The target was an archaeal DUF86 domain-containing protein.

Target sequence: MVRDRIVRTKLQEIKENLTIVKKNLPETYEKFSKMGLVKDGIYKKIEFCIQNVIDICSILNADLELGLPADETAIIENITRHGIIDQNLSEKLKLMKGFRNILVHRYGNIHDKQAFTVINDNLGDFNQFIKEITHFLNENTVV

Starting minibinder sequence: MRKLSEEDAMREFVQEAKEMLREIRRNGGNSRNPSVLSWLQTLEALIADLEEKLERAERRRRRQ

A model of the two together, with the target as the first chain:
């Protein structure tokens, strides 16, 4: 049985952090570049949201016994193979994982303009993930 | 200047990230989904910037 409450809690954490990011994300890179600690906070909240995405996939992989994955990419592939998310979202999640790794290993703030572009253009992917996981949980929660 | 172990960790990360991006491109070919393509292009640019920083650090070390 899926640990439904833990998964829904992590989805709510994503929603809450996205709300804060949306309130604080300016319309241009030029404004973003001048935000100081707020910019760092946005990066940290995005990193946290992506980690919750990965954690949810890991919980589902374990609770549904989808196999022992070698890495986080294999977790995403297992979730996709079993129909929990579609292939389009699967590719986006792998790219989210890549972006999170860049955020963790970004020695010297390598390119804030490109990072801003990714964030600004793709916040909706978190909403798609929330929708597809919520749908899965609703279909698989026994009354 | 970063320590050698930090540069080695970043070099390994860059190689892993490049392999991940190549695999995504290979599996989808030229992705027709604009959102996936936007992700790919931007991540490739971020990784290229990391590579440039590694190359500059390597050039400075070789001059010593």
């Amino acid at each position: 049985m899926v640990r439904d409450r833990i998964v829904r809690t992590k989805l709510q954490e994503i929603k809450e952090n996205l709300t804060i990011v949306k309130k604080n994300l300016p319309e241009t890179y030029e404004k973003f570049s001048k935000m100081g600690l707020v910019k760092d906070g946005i990066y940290k909240k995005i990193e946290f949201c992506i980690q919750n995405v990965i954690d949810i996939c890991s919980i589902l992989n374990a609770d549904l016994e989808l196999g022992l994955p070698a890495d986080e990419t294999a977790i995403i592939e297992n979730i996709t193979r079993h129909g929990i998310i579609d292939q389009n979202l699967s590719e986006k999640l792998k790219l989210m994982k890549g972006f999170r790794n860049i955020l963790v290993h970004r020695y010297g703030n390598i390119h804030d303009k490109q990072a801003f572009t990714v964030i600004n253009d793709n916040l909706g992917d978190f909403n798609q993930f929330i929708k597809e996981i919520t749908h899965f949980l609703n279909e698989n929660t026994v009354v | 200047m970063r320590k050698l172990s930090e540069e080695d960790a970043m070099r390994e990360f860059v190689q892993e990230a490049k392999e991940m991006l190549r695999e995504i491109r290979r599996n989808g070919g030229n992705s027709r989904n604009p959102s996936v393509l936007s992700w790919l292009q931007t991540l490739e640019a971020l990784i290229a910037d990391l590579e440039e920083k590694l190359e500059r650090a390597e050039r400075r070390r070789r001059r010593q």

All structures and binding effects were predicted by computation, and none was measured.

## Mutant 1: M10Y+L40G+T42I

In the starting binder, M10 on helix 1 packed against target Y107. On helix 2, L40 touched target L95, and T42 touched target Q114 and V118. The mutant underperformed the starting design in silico and was discarded. It could not be placed reliably on the target, so its contacts were unknown. Glycine may have removed hydrophobic packing and weakened the helix, but its effect was not isolated.

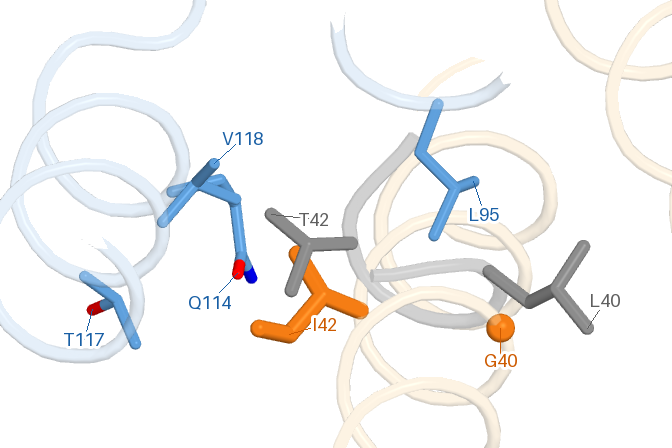
T42I and L40G near target L95, Q114, T117 and V118, with old side chains gray, new ones orange and target residues blue. In every panel, a dashed line is a polar contact in that particular model; the description keeps to bonds found in a majority of the models.

## Mutant 2: R2T

Binder R2 lay in the N-terminal loop and had no persistent contact with the target. Threonine left the predicted stability of the complex essentially unchanged and was not kept. It also found no steady partner, suggesting that this position contributed little to the interface.

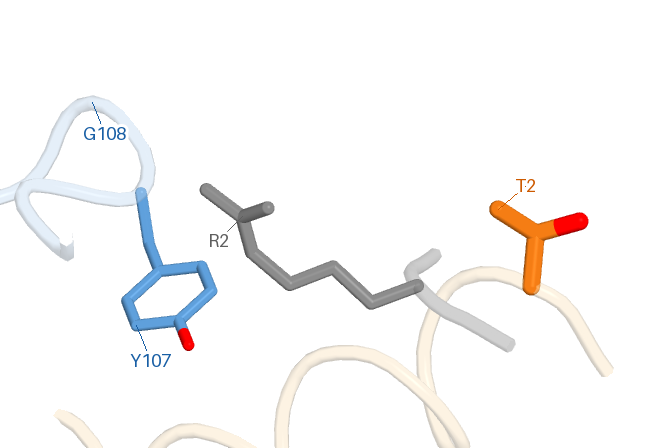
R2T with target Y107 and G108.

## Mutant 3: R2S+F13H+D49E

Besides the loop residue R2, this mutant replaced binder F13, which packed against target N101, I102 and H105, and D49, which touched target H111. It matched the starting design in silico and was not retained. H13 contacted only target H105, now with a hydrogen bond, while E49 bonded to the backbone of target H111. Binder S35 gained a hydrogen bond to target K92, and L46 lost its backbone bond to target Q114. The polar gains may have offset the lost contacts.

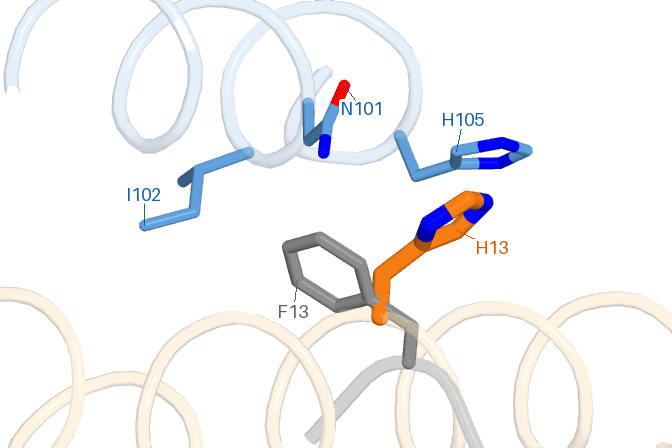
F13H beside target N101, I102 and H105.

## Mutant 4: I24M

On binder helix 1, I24 rested against target K94 and L95. Methionine was predicted to be about neutral, so isoleucine stayed. M24 kept both contacts and also reached target E91. Either hydrophobic side chain apparently covered this patch adequately.

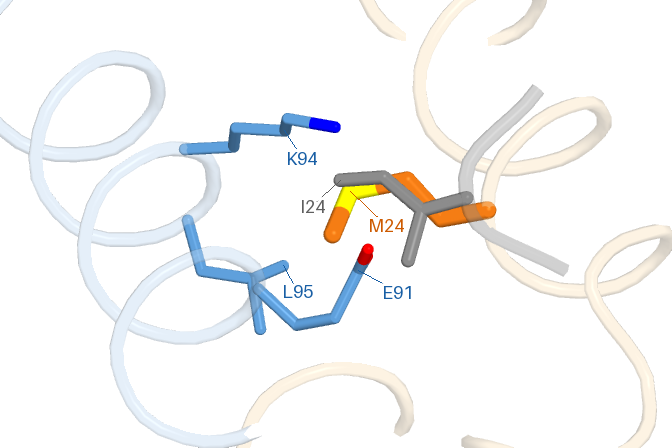
I24M beside target E91, K94 and L95.

## Mutant 5: G29V+L46M+K53F

Binder G29 sat in a loop without a steady target partner. On helix 2, L46 packed against target F99, I102, H111 and Q114, while K53 only grazed target I110. The mutant outperformed the starting design in silico and became the running best.

F53 packed against target Y107 and I110, M46 kept the leucine's packing partners without its backbone hydrogen bond, and V29 stayed off the interface. Binder S38 gained a hydrogen bond to target N122, and S35 and L50 picked up target K92 and H111, respectively. The new aromatic packing was a plausible source of the gain, although no substitution was tested alone.

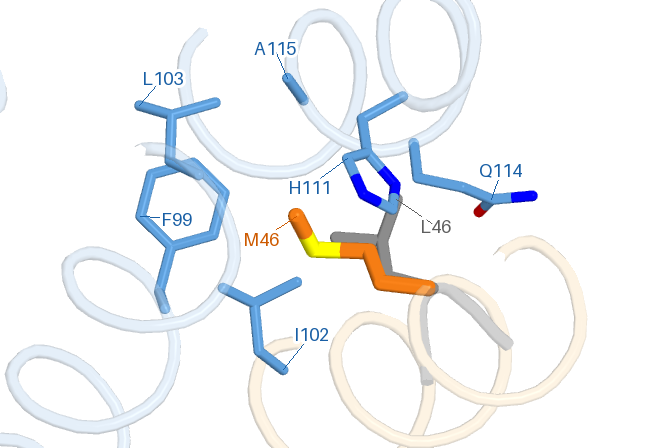
L46M among target F99, I102, L103, H111, Q114 and A115.

## Mutant 6: I24V

In the running best, binder I24 contacted target L95. Shortening it to valine was predicted to destabilize the complex, and the substitution was dropped. V24 still touched target L95, while binder E6 gained target Y107 and D49 lost target I110. The contacts gave no clear explanation, though the smaller side chain may have buried less hydrophobic surface.

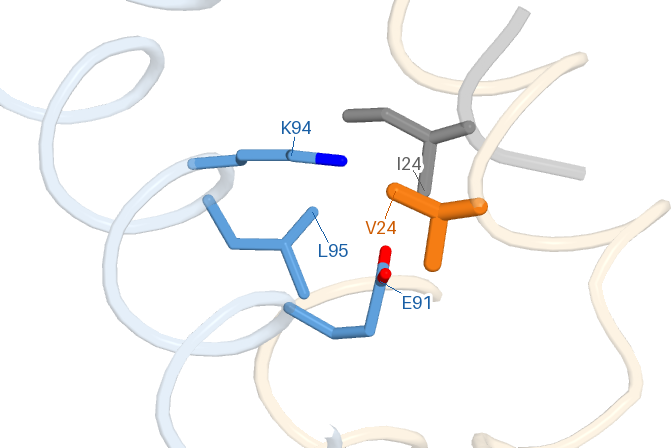
I24V beside target E91, K94 and L95.

## Mutant 7: V36A+M46I+D49E

Along binder helix 2, V36 touched target E91 and K92, M46 touched target F99, I102, H111 and Q114, and D49 touched target I110. The combination underperformed in silico and was set aside.

A36 only brushed target E91 and L95, and I46 no longer reached target F99. Binder S38 lost its hydrogen bond to target N122, and A45 its contact with target Q114. New hydrogen bonds, from E49 to target Q114 and from binder N33 to target N88 and E91, apparently failed to compensate for the thinner packing.

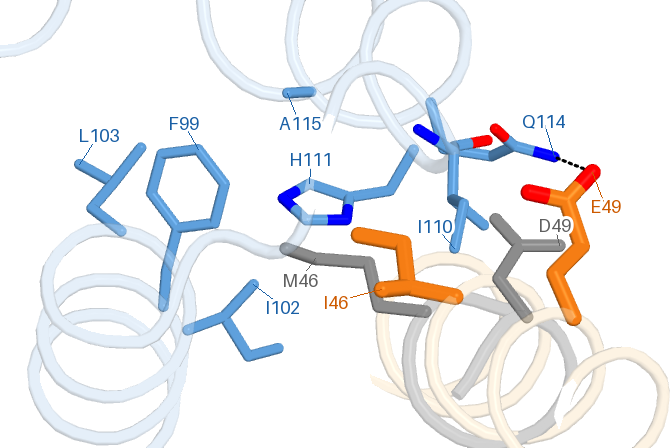
M46I and D49E near target F99, I102, I110, H111 and Q114.

## Mutant 8: L40M

Binder L40 packed against target L95 from helix 2. Methionine was predicted to stabilize the complex and was carried forward. M40 kept the same partner, but contacts shifted around it. Binder M20 moved from target G98 to L95, I24 gained target E91, F13 exchanged target H105 for G98, and S35 lost target K92. The flexible, unbranched side chain may have let the helices settle more closely around target L95.

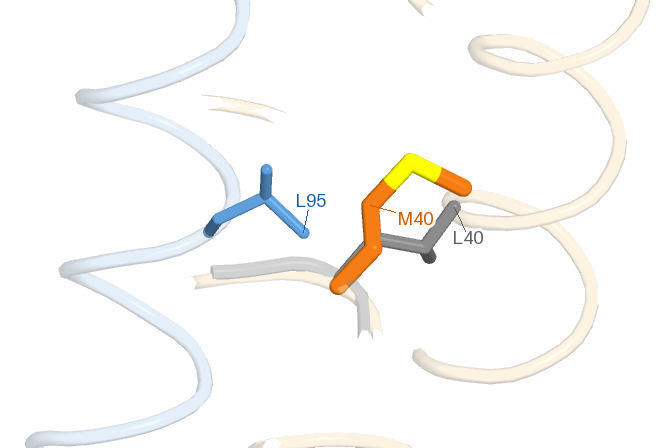
L40M beside target L95.

## Mutant 9: N27W+L43F+L50V

Binder N27 skimmed target Q87 and E91, L43 lay against target G98, and L50 touched target Y107. In silico, the mutant underperformed the running best by a wide margin and was rejected. No reliable binding geometry emerged. Phenylalanine may have been too bulky so close to the target helix, but the other substitutions could equally have been responsible.

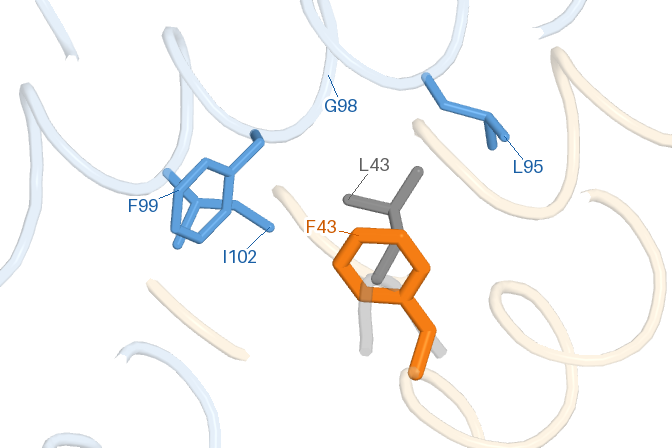
L43F near target L95, G98, F99 and I102.

## Mutant 10: V36Q

Near the start of binder helix 2, V36 packed against target K92. Glutamine was predicted to destabilize the complex severely, so valine remained. The mutant had no dependable placement from which to read contacts. Because this substitution was made alone, it suggested that a longer, polar side chain was poorly tolerated where valine offered a compact nonpolar surface.

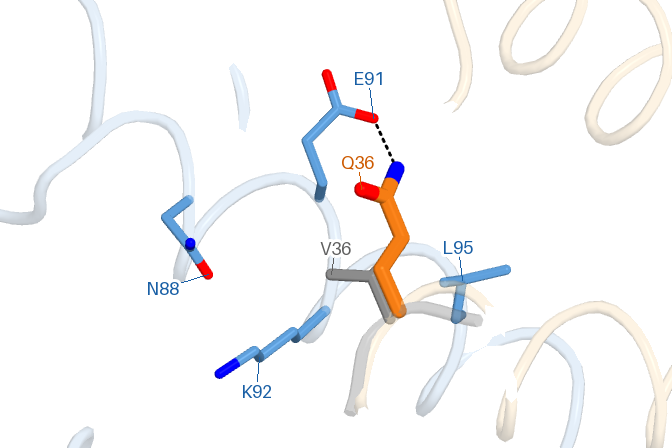
V36Q near target N88, E91, K92 and L95.

## Mutant 11: S31E+S35R+D49Y

Binder S35 hydrogen-bonded to target N122 and D125, whereas S31 and D49 made only glancing contact with target E91 and H111, respectively. This mutant greatly underperformed in silico and was not kept. Its position on the target was uncertain. Arginine may not have fitted the serine's close polar site, or E31 may have been repelled by target E91, but the contributions could not be separated.

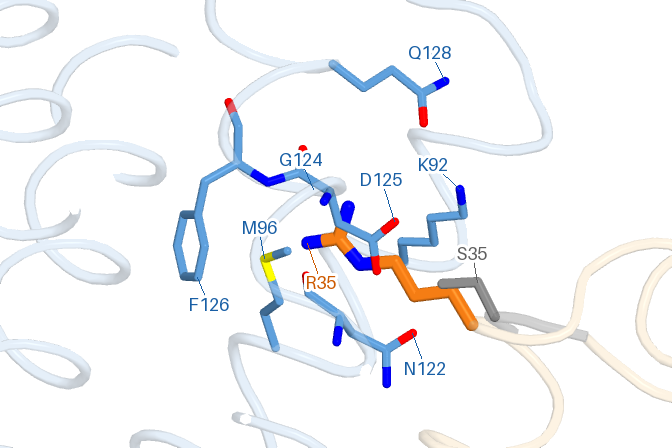
S35R, laid onto the earlier design's pose, near target K92, M96, N122 and D125.

## Mutant 12: F13L

From binder helix 1, F13 contacted target G98, N101 and I102. The leucine mutant outperformed the running best in silico and replaced it. L13 itself touched only target N101. However, binder E6 gained a hydrogen bond to target Y107, M10 gained target H105, and M46 traded target A115 for L103. Removing the large ring may have allowed neighboring residues to fit better.

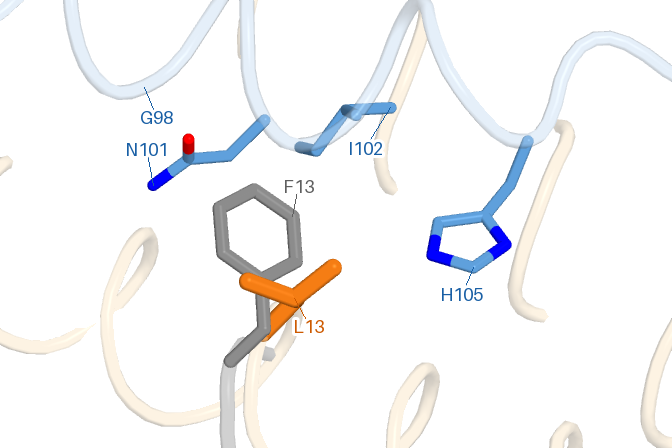
F13L beside target G98, N101, I102 and H105.

## Mutant 13: I24N

Binder I24 now packed against target E91 and L95. The prediction for asparagine was a less stable complex, and isoleucine was retained. N24 scarcely reached either partner, although binder W39 gained target K92 and L50 gained target H111. Together with the valine and methionine mutants, this pointed to a need for a sufficiently large hydrophobic side chain.

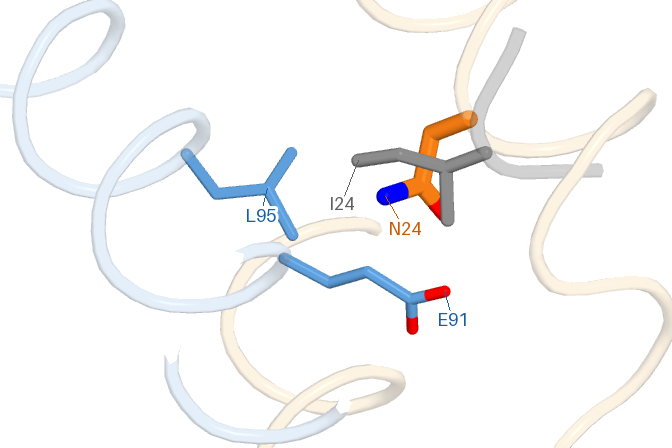
I24N beside target E91 and L95.

## Mutant 14: E6K+V36I+F53H

Binder E6 and F53 both packed against target Y107, with E6 also hydrogen-bonding to it, and V36 touched target K92. The mutant performed on a par with the running best in silico and was not adopted. K6 and H53 still contacted target Y107, without the hydrogen bond, and I36 added target L95. Binder L13 gained target H105, S35 and T42 formed backbone-mediated bonds with target N122 and Q114, respectively, and M46 lost target Q114. Each substitution may have preserved enough packing, or opposing effects may have cancelled.

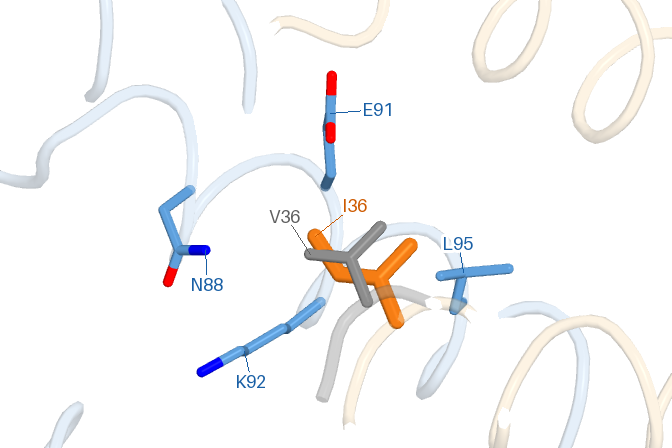
V36I near target N88, E91, K92 and L95.

## Mutant 15: N30E

In the loop between the binder helices, N30 touched target Q87 and E91. Glutamate was predicted neither to stabilize nor to destabilize the complex appreciably, and the running best stood. E30 had no lasting target contact, which implied that these loop interactions were dispensable.

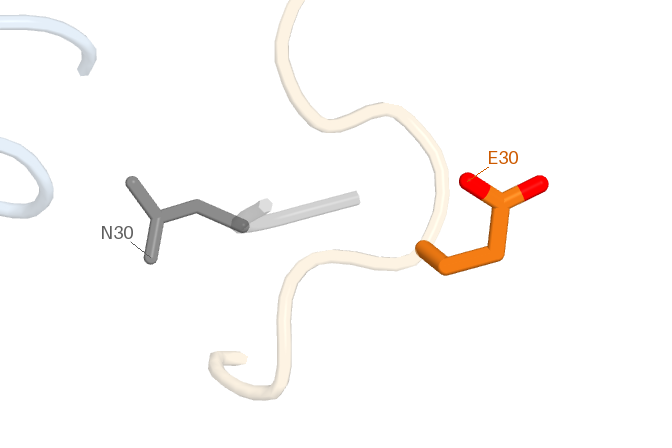
N30E, with the old binder laid onto the new pose and no target residue close enough to draw.

## Mutant 16: E6D

Binder E6, early in helix 1, packed against target Y107 and hydrogen-bonded to it. Aspartate made little difference in silico and was not carried forward. The shorter side chain lost steady contact with the target, so this hydrogen bond probably added little, perhaps because water competed for it.

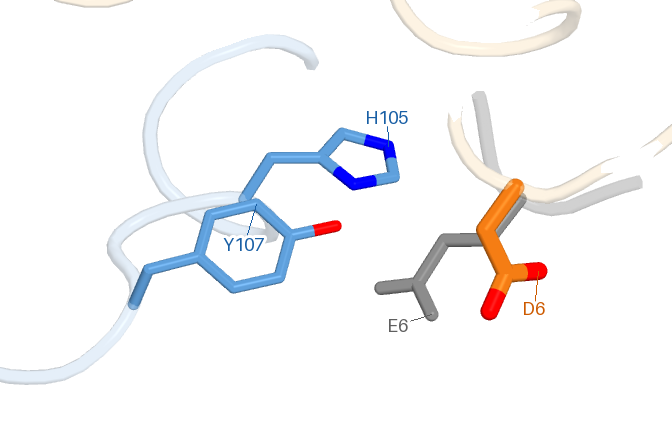
E6D near target H105 and Y107.

## Mutant 17: N30Q

This substitution lengthened binder N30, the loop residue touching target Q87 and E91, while keeping its amide. Predicted stability was about the same, and asparagine stayed. Q30 contacted only target Q87, again consistent with a permissive position at the edge of the interface.

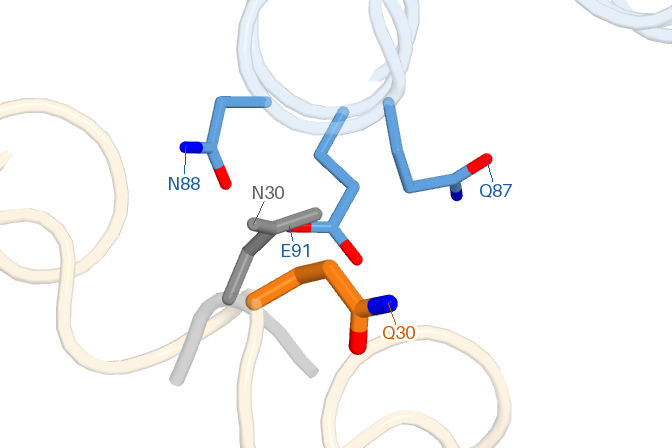
N30Q near target Q87, N88 and E91.

## Mutant 18: K3I+L43I+A45G

Binder K3 had no regular target partner. On helix 2, L43 packed against target G98 and I102, and A45 against target Q114. Together, the substitutions were predicted to stabilize the complex, and the mutant became the running best.

I43 packed against target F99, G45 only grazed target Q114, and I3 remained off the interface. Binder D49 gained contact with target I110 and a hydrogen bond to target H111, while L13 gained target H105. The differently branched isoleucine may have seated helix 2 better against the aromatic ring, but no single substitution could be credited.

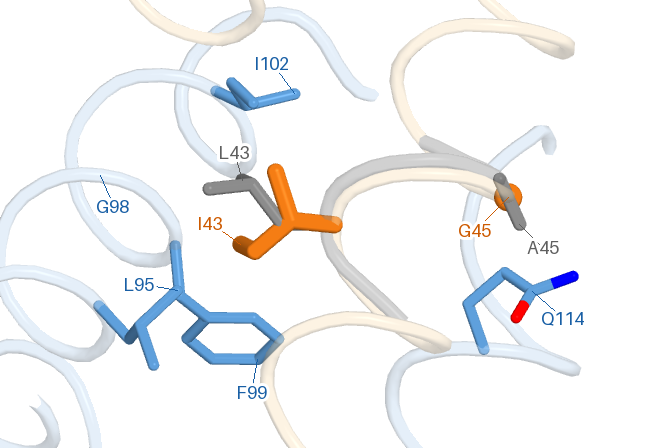
L43I and A45G near target L95, G98, F99, I102 and Q114.

## Mutant 19: E6S

Binder E6 now hydrogen-bonded to target H105 and Y107 and packed against the latter. The serine mutant was level with the running best in silico and did not replace it. S6 kept only the hydrogen bond to target Y107. As with aspartate and lysine, reduced contact here appeared to cost little.

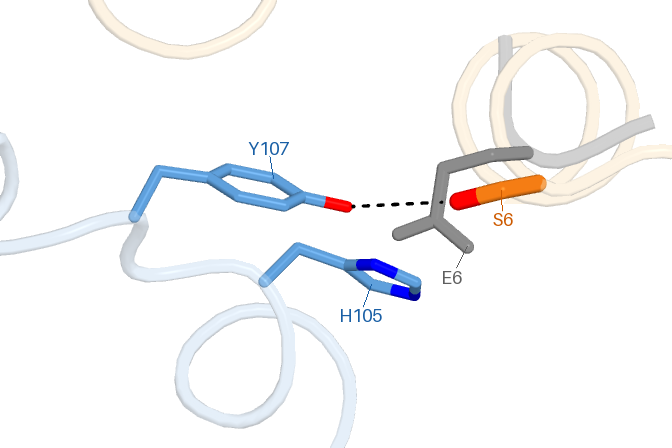
E6S near target H105 and Y107.

## Final design and target preferences

The overall best was mutant 18, which carried K3I+F13L+G29V+L40M+L43I+A45G+L46M+K53F. It far outperformed the starting design in silico, and its interface was predicted with confidence.

Final sequence: MRILSEEDAMRELVQEAKEMLREIRRNGVNSRNPSVLSWMQTIEGMIADLEEFLERAERRRRRQ

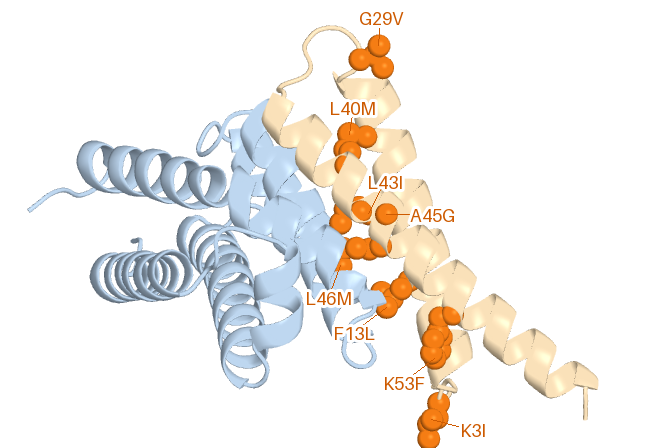
The final complex, with the target pale blue, the binder pale orange and side chains that differ from the start as orange spheres.

The predictions favored a hydrophobic face on binder helix 2 covering target L95, F99 and I102. Binder W39, which was never varied, packed against target L95, M96, F99, V118 and N122 and hydrogen-bonded to target D125. Methionine was preferred to leucine at binder position 40. Binder I43 and M46 against target F99, and F53 against target Y107, were favored within combinations. Small polar residues completed this face, with binder S35 and S38 bonding to target N122 and T42 packing against target F99, Q114 and V118.

On binder helix 1, the predictions favored leucine over phenylalanine at position 13, and isoleucine or methionine at position 24. Binder positions 2, 6 and 30 tolerated change, and extra hydrogen bonds did not reliably help. Position 36 suited a branched nonpolar residue such as valine. The clearest substitutions to avoid were polar or undersized residues facing target E91, K92 and L95, namely V36Q, I24N and I24V. Glycine at binder position 40 and bulky residues at 35 and 43 were also suspect, although they were predicted to destabilize the complex only alongside other substitutions.